The target is a bacterial protein-tyrosine-phosphatase.

Target sequence: MTRILFVCLGNICRSPMAEYLCRKMAAEQGIPLLTASAGTSGWHDGEGMHCGTAEVLESAGIAGNGFVSRQVRRSDFEDYDYLLAMDADNLAELERLFGRHPQKIFLITDLLADAAYDHVPDPWYTGRFNQTRDILTACCRVLLARLAAGQPLRSPSGEAAAGP

Starting binder sequence: SGLSPEEQIAEMRRKIIAGEYTDEDLRRFVDELGGEPDPEDLFRQAMGSIWDAVEETEDPAEKAAALKAAQRLLRLVQREMRRLRQ

Computed backbone of the complex, before any changes:
Amino acid sequence: MTRILFVCLGNICRSPMAEYLCRKMAAEQGIPLLTASAGTSGWHDGEGMHCGTAEVLESAGIAGNGFVSRQVRRSDFEDYDYLLAMDADNLAELERLFGRHPQKIFLITDLLADAAYDHVPDPWYTGRFNQTRDILTACCRVLLARLAAGQPLRSPSGEAAAGP
Amino acid sequence: SGLSPEEQIAEMRRKIIAGEYTDEDLRRFVDELGGEPDPEDLFRQAMGSIWDAVEETEDPAEKAAALKAAQRLLRLVQREMRRLRQ
Repeated sequence: MTRILFVCLGNICRSPMAEYLCRKMAAEQGIPLLTASAGTSGWHDGEGMHCGTAEVLESAGIAGNGFVSRQVRRSDFEDYDYLLAMDADNLAELERLFGRHPQKIFLITDLLADAAYDHVPDPWYTGRFNQTRDILTACCRVLLARLAAGQPLRSPSGEAAAGP
Repeated sequence: SGLSPEEQIAEMRRKIIAGEYTDEDLRRFVDELGGEPDPEDLFRQAMGSIWDAVEETEDPAEKAAALKAAQRLLRLVQREMRRLRQ
């Protein structure tokens, strides 16, 4: 069973939304998946998710009222197969903690081809929780398709075969 | 800058939509609003206003360019708030 940690700054808006949306989508498709989320900061440790995120999840039939935010911890590297960052600063912090592992630790929006968004916008500042939901849903759709095909979420950079 | 925070927000919004900003403009904006007594509320006001203006932009090329700028500014805002909370 694949284990995925979604990571944003505060673990109250973006990463809890991804955790619960992806879990529901995986269950609907019969894909075995463990999802969790964490923040690069400890600012909101012990808090529930943001009410805007809870509203998005409720409209999708998802109860999130047992969620408790937490900071990324060193054991997360071994406990999860993928650590998916919401933006470049989240990724930089994960790489500072764990080193560069581009097939395991990467931007979730890297799953999207030609996306207008090079990261998942933080609705804490934009106020646009439905936009964040739509981006994350698109990312999760690609993610689950690759898992169902037995593929890694990110292919290794191809090395050209030696020789002319 | 001599401008109130509200005037600074309006000026940054205009520059982003018009494509007339520099990286220094973005950094100065974040530094100056970050020095205000309640910077998080100002940053939320700024980003909400800028994001609304981007969404209202009709020309696709102008909208795409403004979105890229707004995303860059948001990253700087988040970094400043992380620094201020330490």

All structures and changes in binding described here are computational predictions, unconfirmed by measurement.

## Candidate 1: Glu55Asn

Glu55, in binder helix 3, lies against target Arg128 and hydrogen-bonds to target Gln131. Computed against the parent sequence, here the starting design, Glu55Asn is strongly negative for binding. No reliable pose emerges, but the shorter, uncharged side chain may be unable to reach these partners.

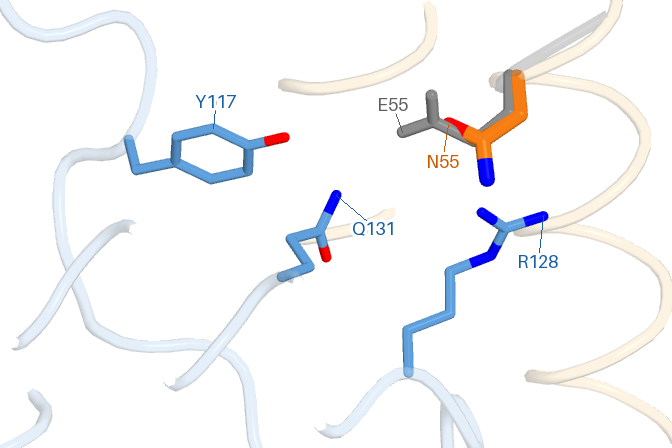
Glu55Asn overlaid on the parent pose, with the old side chain in gray, the new one in orange and target Tyr117, Arg128 and Gln131 in blue. Dashes in these pictures mark polar contacts in a single prediction; the text goes by what most predictions agree on, which may be fewer bonds.

## Candidate 2: Trp51Phe, Gln78His, Arg82Tyr

Trp51, in helix 3, contacts target Pro121, Thr126 and Arg128 and hydrogen-bonds to Gln131. In helix 4, Gln78 hydrogen-bonds to target Asp122 and touches Tyr125, while binder Arg82 rests on target Trp43. Should these replacements be adopted, the target is expected to be held far more weakly.

The binder docks differently, with Phe51 on target Tyr125, His78 on target Leu9 and Trp43, and Tyr82 on target Gly42 and Trp43. This candidate alone cannot assign the loss to any one replacement.

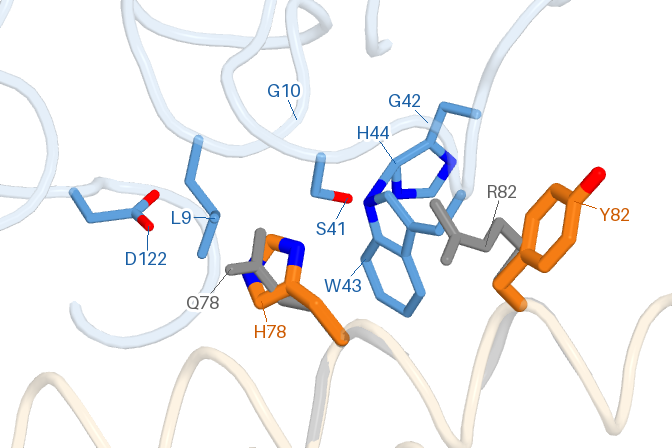
Gln78His and Arg82Tyr, with the parent overlaid on the candidate's pose, beside target Leu9, Gly42, Trp43 and Asp122.

## Candidate 3: Met47Ile

Met47, in helix 3, sits against target Tyr125. In this model, Met47Ile appears to leave the binder better at binding the target. Isoleucine keeps that contact and adds target Thr126, suggesting that a compact, branched side chain fits this surface more closely. The candidate becomes the parent sequence.

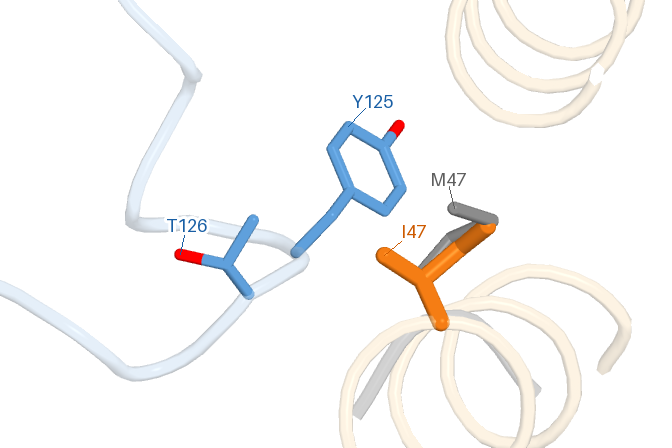
Met47Ile beside target Tyr125 and Thr126.

## Candidate 4: Trp51Phe

Binder Trp51 lies against target Pro121, Thr126 and Arg128 and hydrogen-bonds to Gln131. The Trp51Phe variant is predicted to bind the target much worse.

Phenylalanine retains only the Pro121 and Thr126 contacts. Elsewhere, binder Glu55 loses its hydrogen bond to target Tyr117, and binder Arg79 its packing against target Asp89. The site probably depends on both the broad indole ring and its NH donor.

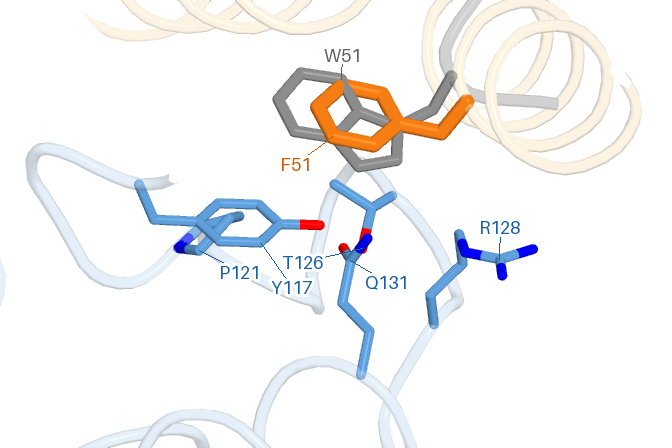
Trp51Phe among target Tyr117, Pro121, Thr126, Arg128 and Gln131.

## Candidate 5: Arg75Lys

Arg75, in helix 4, only grazes target Asp89. Arg75Lys is predicted to give a looser binder than the parent sequence. Lysine settles against target His119 and binder Leu74 gains target Pro121, but binder Glu55 loses its bond to target Tyr117. Because charge is conserved, arginine's reach or shape may be what matters.

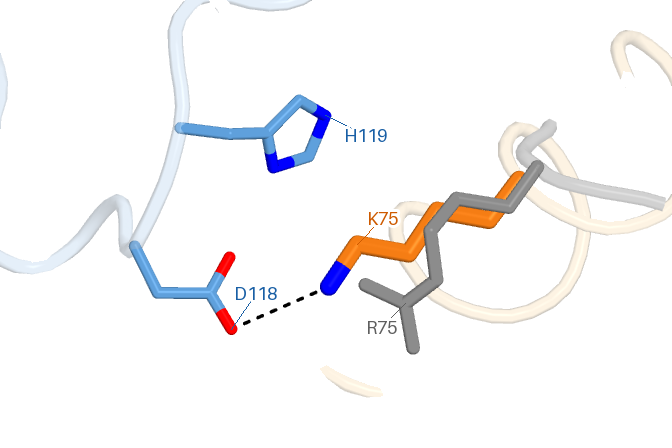
Arg75Lys near target Asp118 and His119.

## Candidate 6: Arg85Tyr

Arg85, at the end of helix 4, rests on target Trp43. For Arg85Tyr, the prediction amounts to a setback. Tyrosine makes only glancing contact with Trp43, although binder Met81 gains contact with target Tyr125. A long, flexible cation plausibly meets the tryptophan ring more easily than a rigid aromatic does.

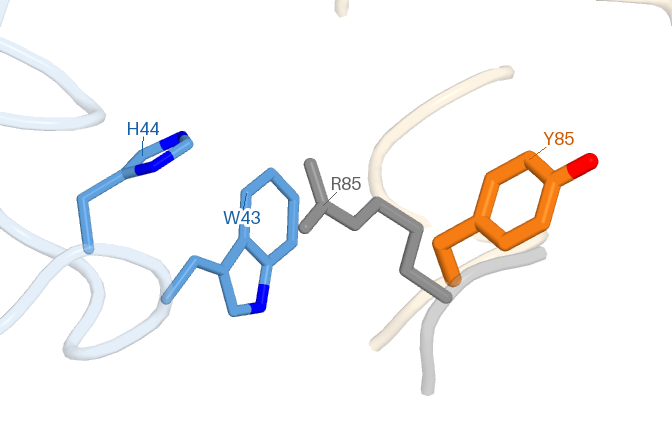
Arg85Tyr near target Trp43 and His44.

## Candidate 7: Gln71Ile

Gln71, in helix 4, hydrogen-bonds to the backbone of target Asp118 and to His119, which it also lies against. Computed against the parent sequence, Gln71Ile is strongly negative for binding.

Isoleucine touches target Tyr117 and His119, but its side chain cannot form hydrogen bonds. Binder Glu55 also exchanges its bonds to target Tyr117 and Gln131 for a salt bridge with Arg128, and binder Leu74 gains target Pro121. The added contacts apparently fail to offset the lost hydrogen bonds.

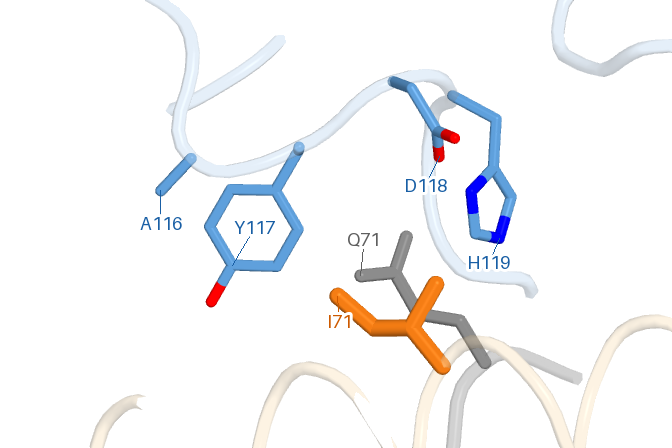
Gln71Ile beside target Ala116, Tyr117, Asp118 and His119.

## Candidate 8: Ile47Phe

Binder Ile47 contacts target Tyr125 and Thr126. Should Ile47Phe be adopted, the modelled hold on the target will be far weaker. The binder cannot be placed with confidence. A site that accommodates methionine and favors isoleucine probably lacks room for a phenyl ring.

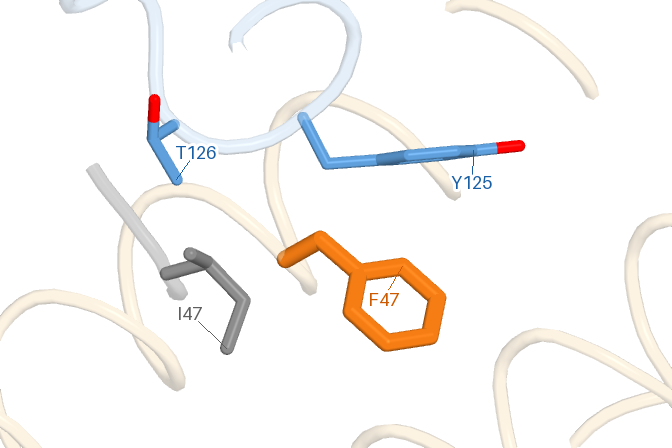
Ile47Phe with target Tyr125 and Thr126.

## Candidate 9: Leu74His, Val77Ala, Arg82Thr

In helix 4, Leu74 and Val77 both touch target Tyr125, while Arg82 contacts target Trp43 and forms a salt bridge with Asp89. In this model, the three replacements appear to leave the binder worse at binding the target.

His74 hydrogen-bonds to target His119 and touches Pro121, Asp122 and Tyr125. On the binder, Ala77 has no lasting contact, and Thr82 keeps target Trp43 but loses the salt bridge. These losses may outweigh the histidine's gains, though the effects are not separated.

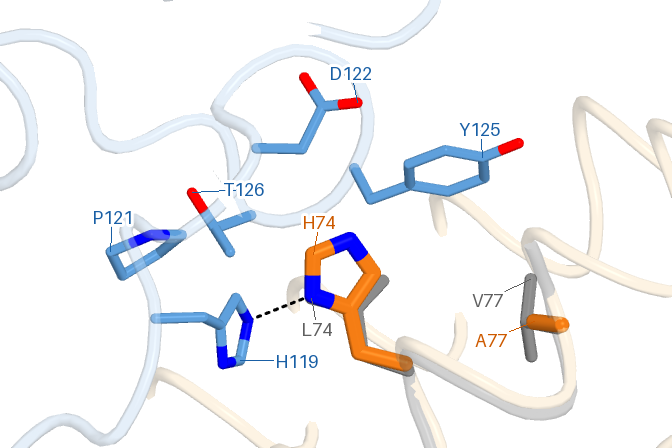
Leu74His and Val77Ala near target His119, Pro121, Asp122 and Tyr125.

## Candidate 10: Gly48Asn

Gly48, in helix 3, shares a backbone-to-backbone hydrogen bond with target Tyr125. The Gly48Asn variant is predicted to bind about equally well, and is not retained.

Asparagine preserves that bond and adds one to the backbone of target Thr126. Binder Leu74 gains target Pro121, while binder Glu55 loses its bond to target Tyr117, so the changes may cancel.

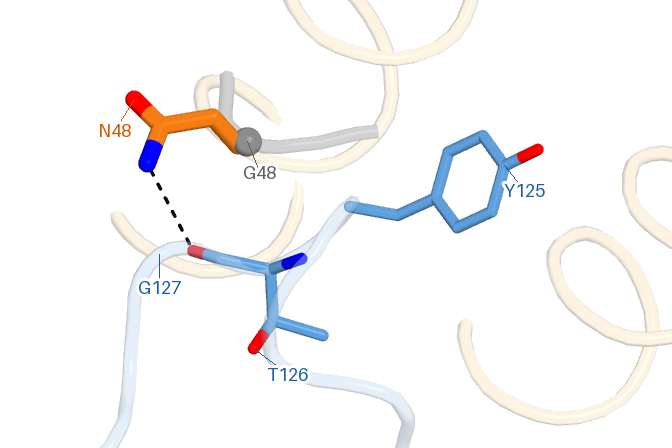
Gly48Asn beside target Tyr125, Thr126 and Gly127.

## Candidate 11: Glu62Arg

Glu62, in helix 4, makes no persistent contact with the target. Glu62Arg is expected to make the binder neither tighter nor looser, and the parent sequence stands. Arginine also finds no steady partner, which probably explains why the charge reversal matters little.

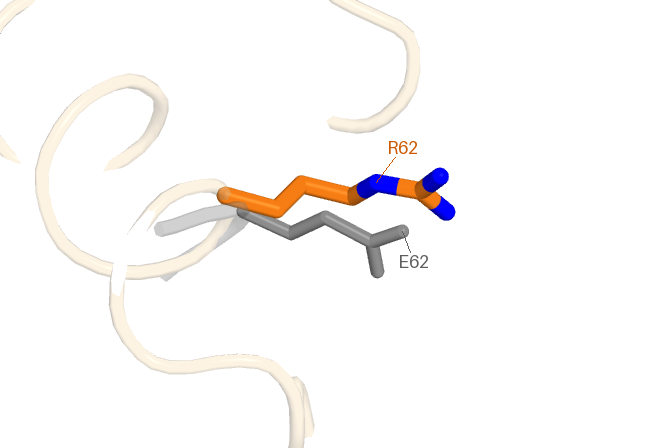
Glu62Arg, with no target residue close enough to be drawn.

## Candidate 12: Gln78His

Binder Gln78 hydrogen-bonds to target Asp122 and touches Tyr125. For Gln78His, the prediction amounts to an improvement, and the replacement is carried forward.

Histidine keeps both interactions and also packs against Asp122, while binder Glu40 gains a hydrogen bond to target Tyr125. The ring seems to add contact surface without sacrificing a polar partner. The loss in candidate 2 therefore probably owes more to Trp51Phe, which is unfavorable alone.

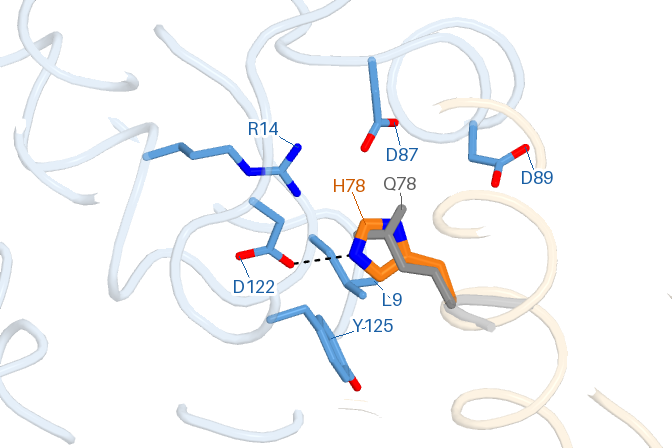
Gln78His among target Leu9, Arg14, Asp87, Asp89, Asp122 and Tyr125.

## Candidate 13: Asp25Glu, Phe43Tyr, Leu67Ile

Asp25, in helix 2, has no stable target contact. Phe43, in helix 3, touches target Tyr125, and Leu67, in helix 4, touches target Ala116 and Tyr117. Computed against the parent sequence, the combination is positive for binding, and all three replacements are kept.

Each new residue has the same contacts as its predecessor. Binder Gln71 shifts its hydrogen bond with target His119 to that residue's backbone and stops packing against it. The contacts do not clearly explain the gain, and no single replacement can be credited.

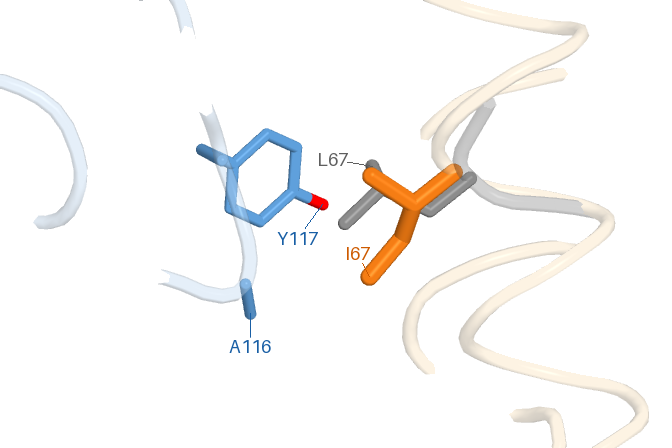
Leu67Ile beside target Ala116 and Tyr117.

## Candidate 14: Arg44Tyr, Glu55Ser, Arg82Asn

Arg44, in helix 3, lies along target Trp124 and Tyr125 and hydrogen-bonds to the Trp124 backbone. Binder Glu55 bonds to target Tyr117 and Gln131 and touches Arg128, and binder Arg82 rests on target Trp43. Should these replacements be adopted, the target is expected to be held much more weakly.

The modelling yields no dependable pose. Removing three long, charged side chains may disrupt several anchors at once, and candidate 1 suggests that shortening Glu55 could suffice.

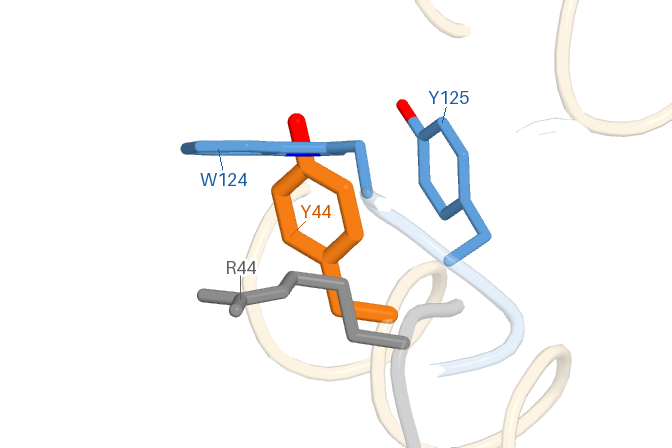
Arg44Tyr overlaid on the parent pose, beside target Trp124 and Tyr125.

## Candidate 15: Gln71Tyr

Binder Gln71 now touches target Tyr117 and hydrogen-bonds to the backbones of Asp118 and His119. In this model, Gln71Tyr appears to leave the binder far worse at binding the target.

Tyrosine contacts target Tyr117, His119 and Pro121 and still bonds to the His119 backbone. However, the Asp118 bond disappears, and binder Ile67 loses target Ala116. As with isoleucine at position 71, extra packing seems a poor substitute for the amide's fit to this loop.

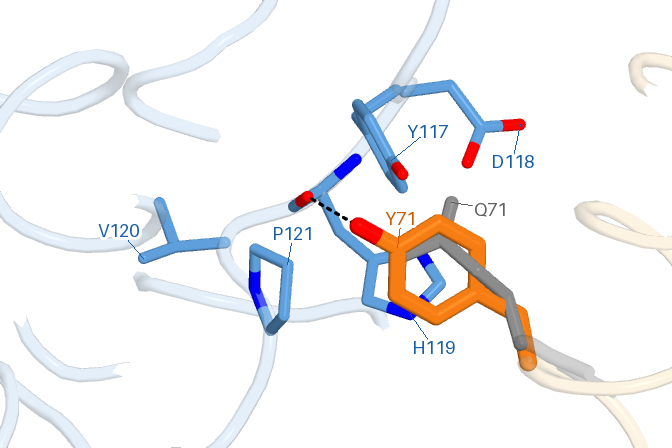
Gln71Tyr beside target Tyr117, Asp118, His119 and Pro121.

## Final design and target preferences

The best design is candidate 13, which carries Asp25Glu, Phe43Tyr, Met47Ile, Leu67Ile and Gln78His. It is predicted to bind far better than the starting design, through a confidently modelled interface.

Final binder sequence: SGLSPEEQIAEMRRKIIAGEYTDEELRRFVDELGGEPDPEDLYRQAIGSIWDAVEETEDPAEKAAAIKAAQRLLRLVHREMRRLRQ

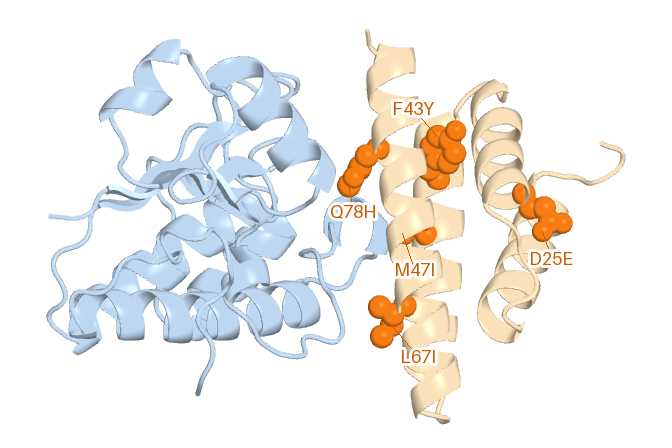
The final complex, with the target in pale blue, the binder in pale orange and side chains that differ from the start as orange spheres.

The predictions favor a binder whose helices 3 and 4 surround target Tyr125 with aromatic and aliphatic side chains at positions 43, 47, 74 and 77. Branched isoleucine is preferred at 47, and histidine at 78 both packs and hydrogen-bonds to target Asp122. Binder Glu40 and Arg44 hold the neighboring target Trp124, and binder Asp52 pairs with target Arg128, though none of these is tested alone.

The predictions also favor keeping three hydrogen-bonding binder residues: Trp51 and Glu55, facing target Arg128 and Gln131, and Gln71, facing the target backbone at Asp118 and His119. Arginine is preferred at binder positions 75 and 85, near target Asp89 and Trp43 respectively.

They disfavor a phenyl ring at 47, a smaller ring without a donor at 51, a shorter neutral side chain at 55, and packing in place of the amide's hydrogen bonds at 71.